Client: The target is a PTS sugar transporter from Turicibacter, or possibly one domain of it.

Target sequence: MRMYQIKFHSIEDVKAFVNIANHYGYEIQLQRDAYQVDAKSILGVLSLGIGVPMTVLAYTLNASALKRELTSYLI

Starting minibinder, 84 residues: MEEEIRKELQEAAKTLIKLLGDEDELELRLYKIGDDGIRKAVITIYKDGSYTFSVDDEDEYEEFKAEILTHLENAIEILRKEKQ

Computed backbone of the complex, before any changes:
Amino acid sequence: MRMYQIKFHSIEDVKAFVNIANHYGYEIQLQRDAYQVDAKSILGVLSLGIGVPMTVLAYTLNASALKRELTSYLI
Amino acid sequence: MEEEIRKELQEAAKTLIKLLGDEDELELRLYKIGDDGIRKAVITIYKDGSYTFSVDDEDEYEEFKAEILTHLENAIEILRKEKQ
């Protein structure tokens, strides 16, 4: 499992992130505080909000492609 | 009381699905994670606005429902602002 810290600045960032997450076959979760959602679900990601730090949990041994696509959101 | 909170959750879920204007396989599954990293509660909201709800401890039931309502209301506010 790989972990990345991200933050969204707009709903457009959320839409782009969910689209990116759906490119990958492995499980990707997004967590804020005590709440965790499927990163491939736009409704789930929106329920966590925007403008706050969140953790991406990528359940794979090699997430370098995902990390490259997430560069704009990394903190 | 308890029935009223359930209605609010159902209405919030329906509003979110309506605002997204979507879709075939859209579901929300939200987990509450305990201090030990274990999932303590889950809500699943389906595209027809129905939901299922599970908590480890019934005494935490109302608290978890209130927290979920807050998350759903935040998502609704975000989606409504997109129209501005």

Where does the binder sit?

Consultant: Its first strand pairs with the target's backbone at Ala34 and Gln36. Its second helix covers target Tyr35 and a largely nonpolar patch including Ile11, Leu46 and Ile50. All structures and binding changes here are computed from modelled interfaces, not measured.

Client: Should I prioritize Glu25Asp when choosing which binders to make?

Consultant: No particular reason; predicted binding is about unchanged. Binder Glu25 lies in a loop with no steady target contact, and the shorter aspartate only grazes target Ser41 and Ile42. The start remains our reference, the best design so far, on which each new edit is made.

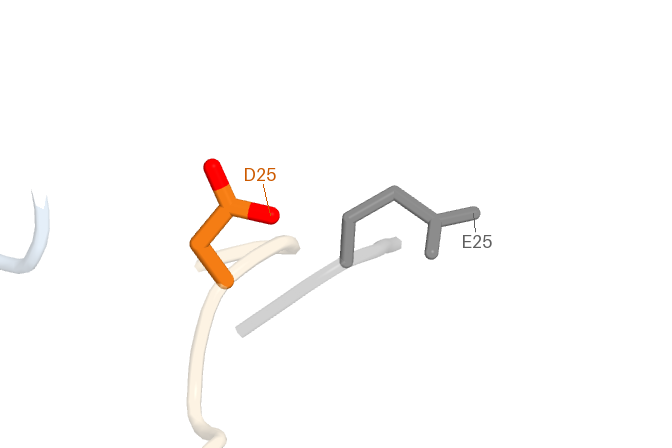
Glu25Asp, with the old side chain gray and the new one orange; target residues, blue in close-ups, are too distant to be drawn here. Throughout, dashed lines are the polar contacts of just the one model drawn; some don't hold up in repeat predictions, and the text doesn't count them.

Client: After Lys32Ala/Leu79Ile, does the binder attach better?

Consultant: No, it is predicted to attach far less well. In the reference, binder Lys32 on the strand rests against target Tyr35, and binder Leu79 on the second helix meets target Ile11 and Leu46. The edited binder cannot be placed reliably, so lost packing is only a guess, and neither edit can be singled out.

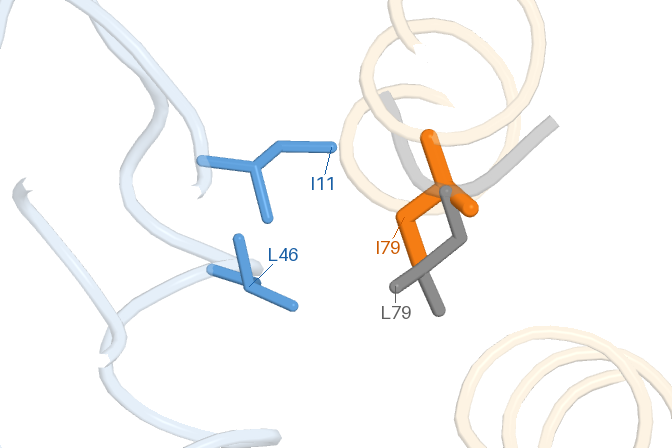
Leu79Ile with target Ile11 and Leu46.

Client: Does Ile33Tyr compromise recognition of the target?

Consultant: Yes, predicted recognition suffers. Binder Ile33 pairs its backbone with target Ala34 and lies against Ala34 and Gln36. With tyrosine, no dependable binding arrangement emerges. The large ring may fit poorly where the two backbones meet.

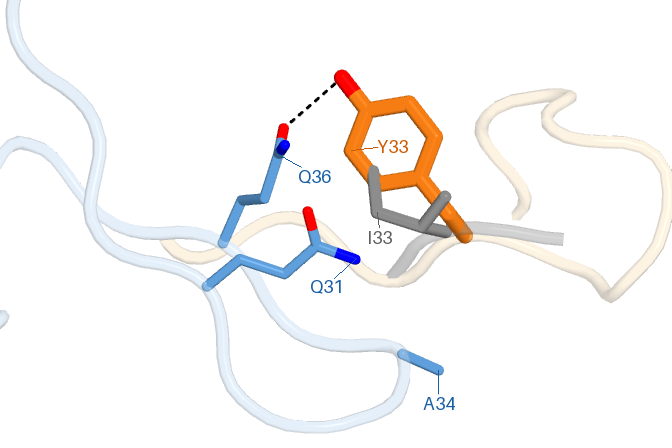
Ile33Tyr with target Gln31, Ala34 and Gln36.

Client: Would swapping the reference for Glu27Lys/Ile33Leu/Arg39Leu/Ile78Tyr improve our hit?

Consultant: No, it is a predicted setback. Besides altering position 33, it changes binder Glu27, which has a backbone hydrogen bond to target Ser41; binder Arg39, which hydrogen-bonds to target Gln36; and binder Ile78, nestled among target Ile11, Gly49 and Ile50. The new complex is too uncertain to show which change matters.

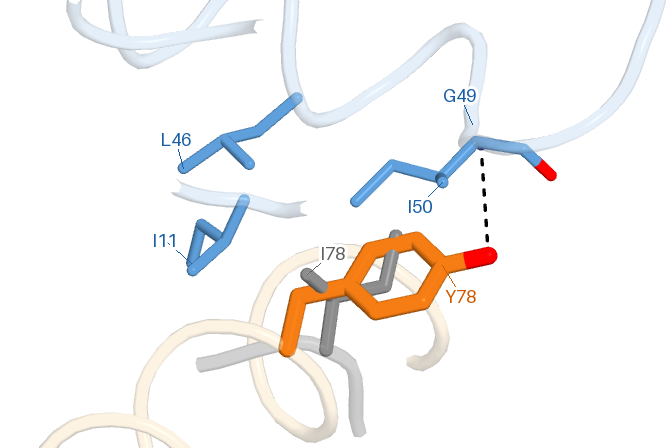
Ile78Tyr with target Ile11, Leu46, Gly49 and Ile50.

Client: Does His71Gln/Ala75Leu deserve priority?

Consultant: Not especially; modelled binding stays about level. On the binder's second helix, Gln71 keeps histidine's contact with target Tyr35 but loses its hold on Ser47, while Leu75 reaches target Ser47 as well as Leu46. Binder Glu67 loses its hydrogen bond to target Tyr35, and some packing on target Ile42 and Leu43 goes too, so gains and losses may cancel.

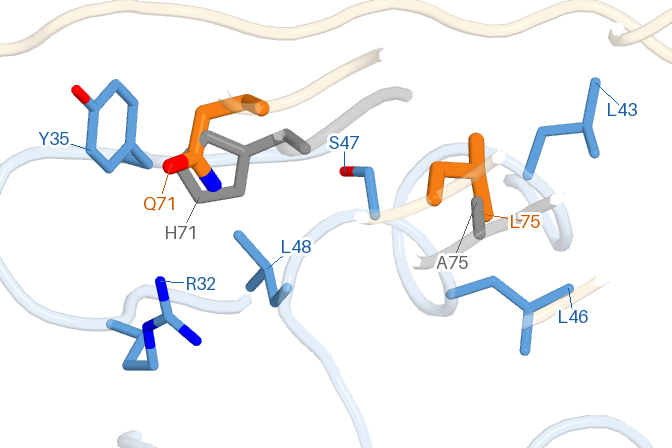
His71Gln/Ala75Leu with target residues including Tyr35, Leu46 and Ser47.

Client: Is attachment better after Leu79Met/Glu82Arg?

Consultant: No, it is expected to be about as before. Binder Met79 keeps target Leu46 but lets go of Ile11. Binder Arg82 turns a like-charge pairing with target Glu12 into a salt bridge, yet sits near the target's positive Lys15, plausibly trading one repulsion for another.

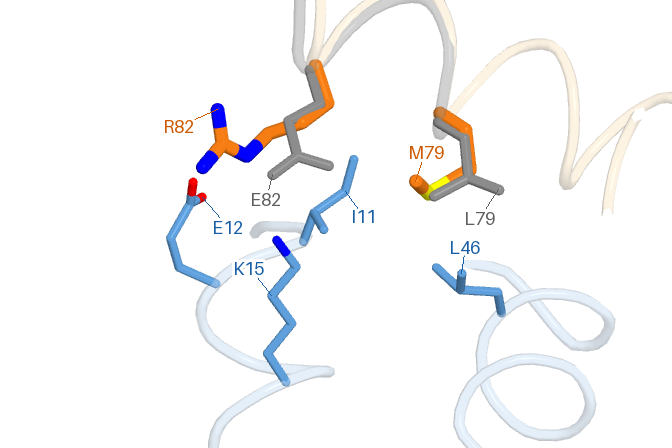
Leu79Met/Glu82Arg with target Ile11, Glu12, Lys15 and Leu46.

Client: Does Glu27Leu/His71Trp compromise recognition?

Consultant: No, computed recognition is essentially unaffected. Binder Leu27 keeps the backbone bond to target Ser41 and adds contact with Leu43. The binder's new tryptophan spreads onto target Arg32 and Leu48 but gives up histidine's hydrogen bond to the Ser47 backbone. Broader contact brings no evident advantage, and the start is still the reference.

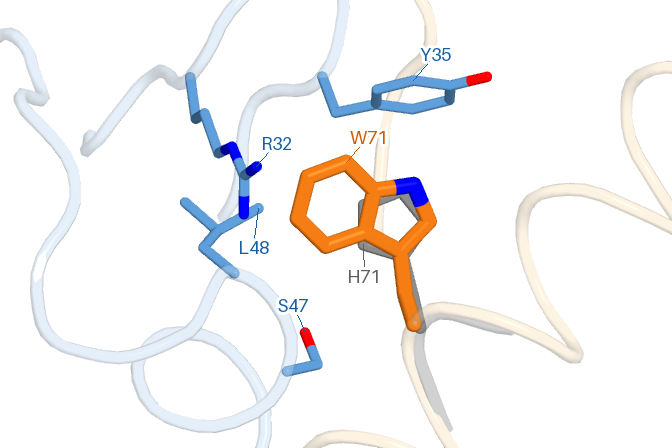
His71Trp with target Arg32, Tyr35, Ser47 and Leu48.

Client: Would switching to His71Leu/Glu77Asn improve our hit?

Consultant: Yes, it is a predicted improvement, and both edits enter the reference. Binder Leu71 lies against target Tyr35, dropping histidine's contacts with Ser47, while binder position 77 has no steady target contact before or after. A nonpolar leucine may suit the tyrosine ring better, though this design does not separate the two edits.

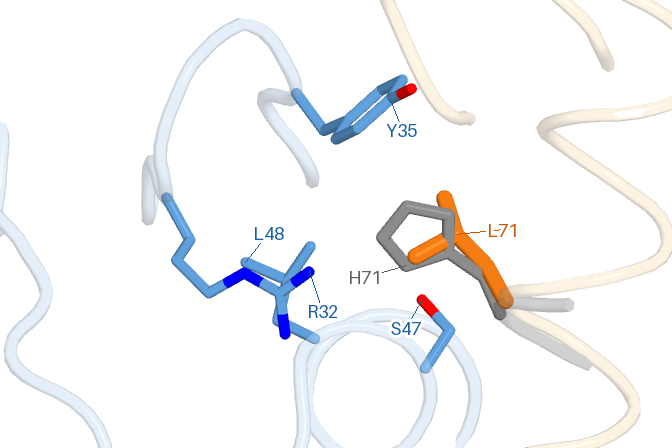
His71Leu with target Arg32, Tyr35, Ser47 and Leu48.

Client: Should I prioritize Glu23Ala/Glu25Gln/Arg39Asn/Leu79Glu?

Consultant: No, deprioritize it; predicted binding falls sharply. Binder positions 23 and 25 have little contact to lose, but replacing Arg39 removes a salt bridge to target Glu27 and a hydrogen bond to target Gln36. Binder Glu79 abandons target Leu46 and brings a charge near the nonpolar patch. Despite some new strand packing, the backbone pairing with target Ala34 also breaks. Any of these could contribute.

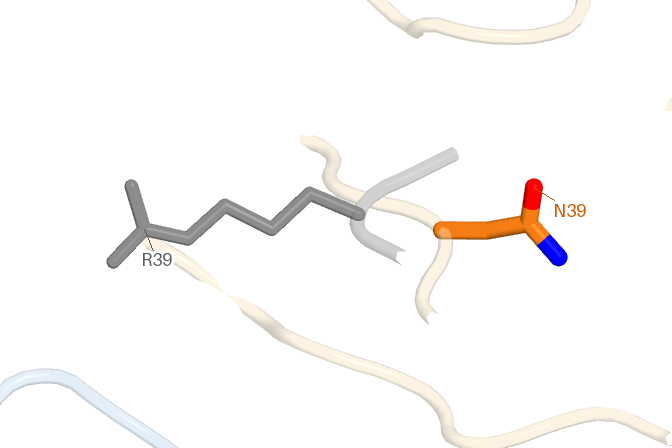
Arg39Asn, with the old binder laid onto the new pose and no target residue near enough to be drawn.

Client: With Ile33Leu/Leu71His, does the binder attach better than before?

Consultant: No, it attaches less well in the prediction. Binder Leu33 keeps the backbone bond to target Ala34 but shifts its packing from Gln36 to Gln31. Binder His71 regains its hydrogen bond to target Ser47. The result fits a preference for leucine at 71, isoleucine at 33, or both.

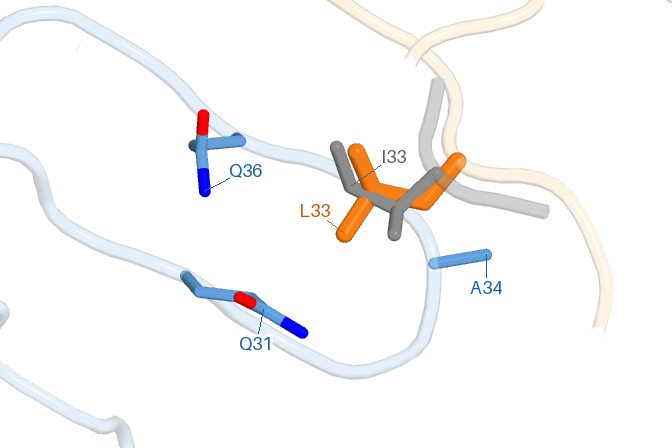
Ile33Leu with target Gln31, Ala34 and Gln36.

Client: Does Ile78Thr impair recognition?

Consultant: No, modelled recognition hardly moves, and the reference stays. The smaller threonine still meets target Ile11 and Ile50, although it no longer reaches Leu46 or Gly49, and binder Glu27 loses its bond to target Ser41. Those contacts appear dispensable here.

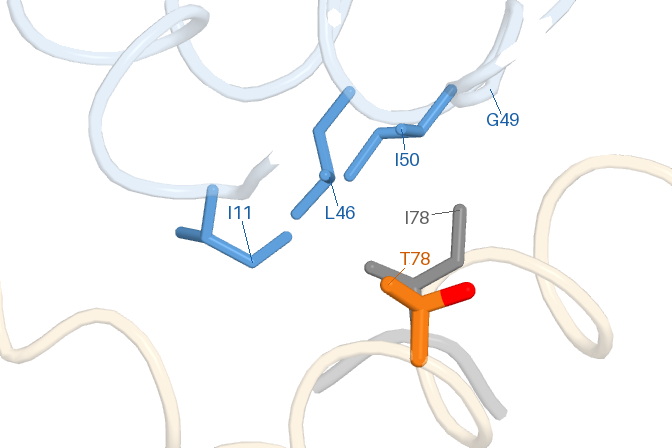
Ile78Thr with target Ile11, Leu46, Gly49 and Ile50.

Client: Would replacing the reference with Leu71Ala improve our hit?

Consultant: No, the prediction is a large setback. Binder Leu71 leans on target Tyr35, whereas alanine loses that contact and merely brushes target Ser47. Binder Leu20 picks up target Leu46, evidently without compensating. This single edit suggests that position 71 needs enough side chain to cover the ring.

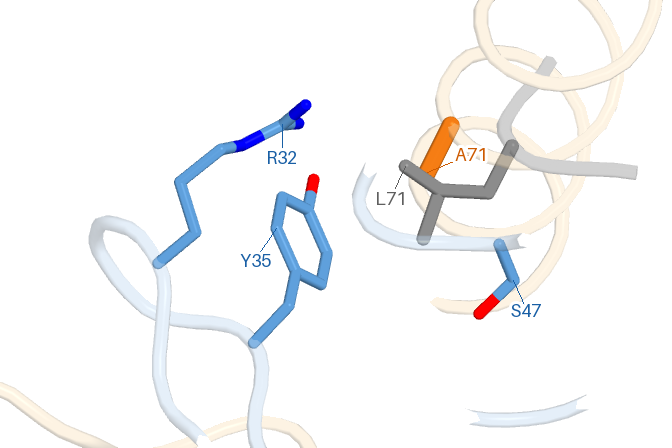
Leu71Ala with target Arg32, Tyr35 and Ser47.

Client: Should Glu67Phe be high on my list?

Consultant: No, move it down; computed binding drops steeply. Binder Glu67, on the second helix, both touches target Tyr35 and hydrogen-bonds to it. Phenylalanine keeps the contact but cannot make the bond. Binder Phe64 now meets that tyrosine while binder Leu71 leaves it, and the backbone bond to target Ser41 disappears. The tyrosine seems to want a polar partner alongside its nonpolar cover.

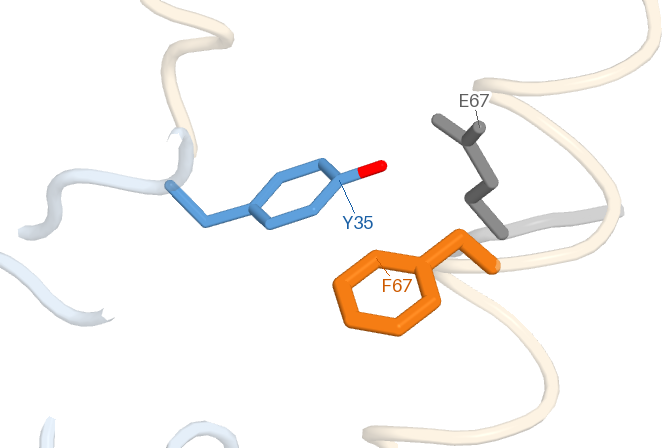
Glu67Phe with target Tyr35.

Client: Does the binder attach better after Leu20Gly?

Consultant: Yes, it is predicted to attach better, so Gly20 joins the reference. Leucine in this binder loop presses on target Leu43, which glycine scarcely reaches. Elsewhere, binder Leu71 and Ala75 gain contact with target Ser47, and binder Asn74 hydrogen-bonds to that serine's backbone. A less bulky, more flexible loop may let the second helix settle more favorably.

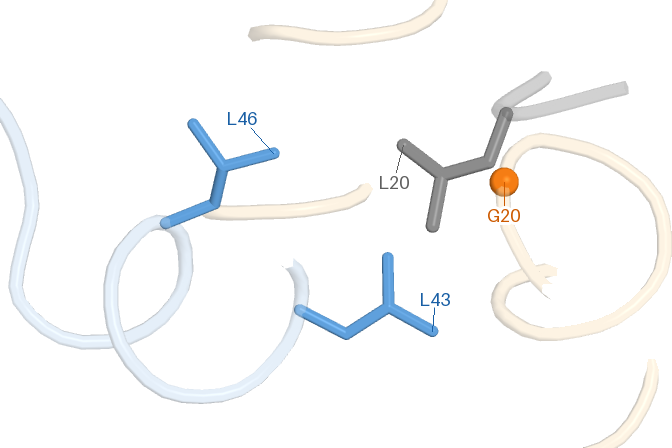
Leu20Gly with target Leu43 and Leu46.

Client: Does Leu28Met/Arg29Lys/Phe64Asp/Lys65Leu compromise recognition?

Consultant: No, predicted recognition improves, and all four edits carry forward. On the binder's strand, Met28 covers target Leu43 and Gly44 as leucine does, and Lys29, like arginine, only skims target Gln36 to Asp38. Binder positions 64 and 65 make no steady target contact either way. Binder Leu30 gains packing on target Tyr35, while hydrogen bonds to target Ser41 and Ser47 and a contact with Ala34 are lost. The contacts do not clearly explain the gain.

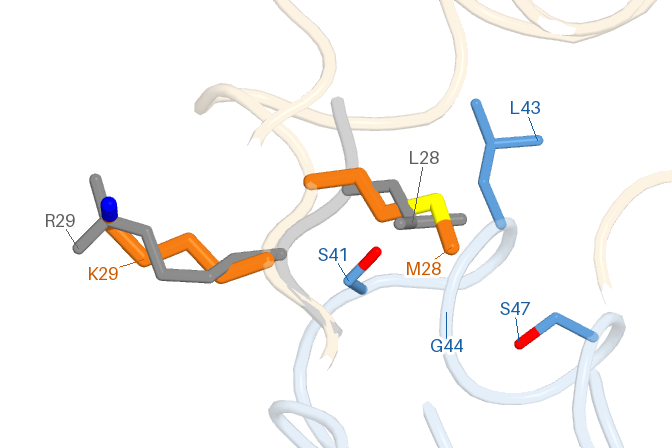
Leu28Met/Arg29Lys with target Ser41, Leu43, Gly44 and Ser47.

Client: Would swapping this reference for the Glu82Arg design improve our hit?

Consultant: No, a setback is expected. Both side chains touch target Ile11, but in this reference binder Glu82 forms a salt bridge with target Lys15, and arginine replaces it with neighboring positive charges. Unlike in Leu79Met/Glu82Arg, no offsetting bridge to target Glu12 appears, which may explain the different outcome.

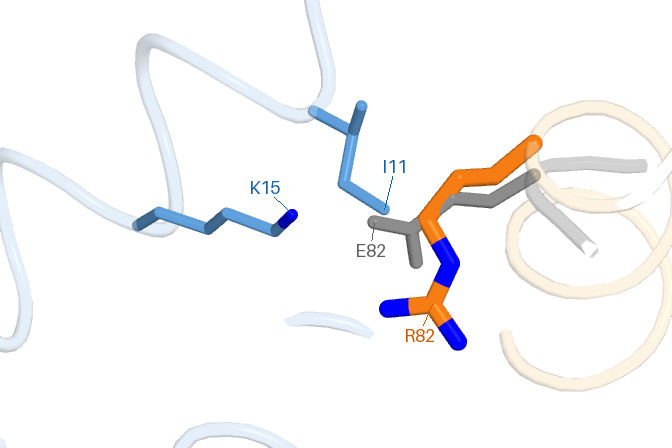
Glu82Arg with target Ile11 and Lys15.

Client: Which design is best overall?

Consultant: The one carrying Leu20Gly/Leu28Met/Arg29Lys/Phe64Asp/Lys65Leu/His71Leu/Glu77Asn. It is predicted to bind far better than the start, with a confidently modelled interface.

Final sequence: MEEEIRKELQEAAKTLIKLGGDEDELEMKLYKIGDDGIRKAVITIYKDGSYTFSVDDEDEYEEDLAEILTLLENAINILRKEKQ

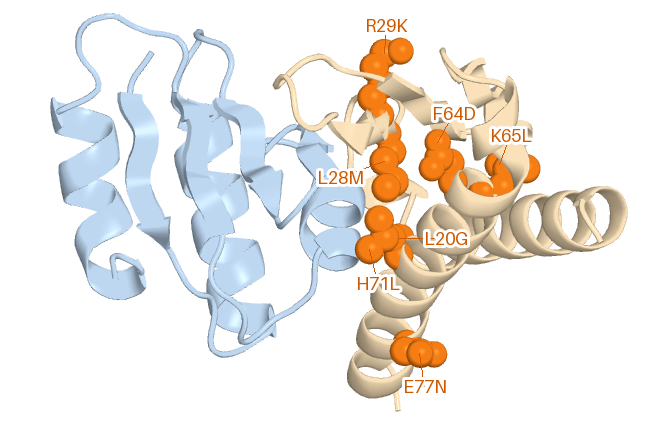
The whole final complex, with the target pale blue, the binder pale orange and side chains that differ from the start as orange spheres.

Client: What does this target want from a binder?

Consultant: The predictions favor surrounding target Tyr35 with a hydrogen-bonding glutamate at binder position 67 and nonpolar leucines at 30 and 71. They favor a strand paired through binder Tyr31 and Ile33 with target Gln36 and Ala34, supported by binder Arg39 bridging to target Glu27.

In the favored design, nonpolar side chains at binder positions 16, 28, 75, 78 and 79 cover the patch around target Ile11, Leu43, Leu46 and Ile50, though threonine is tolerated at 78. Binder Glu82 pairs with target Lys15. Glycine is preferred to leucine at binder position 20, and nearby binder Asp24 hydrogen-bonds to target Ser41 and the backbone of Ile42 and Leu43.

The predictions argue most strongly against alanine at 71 and phenylalanine at 67, and also against tyrosine at 33 and an uncompensated arginine at 82. Replacing binder Lys32 or Arg39, or putting isoleucine or glutamate at 79, looks risky too, but that evidence comes only from combined edits.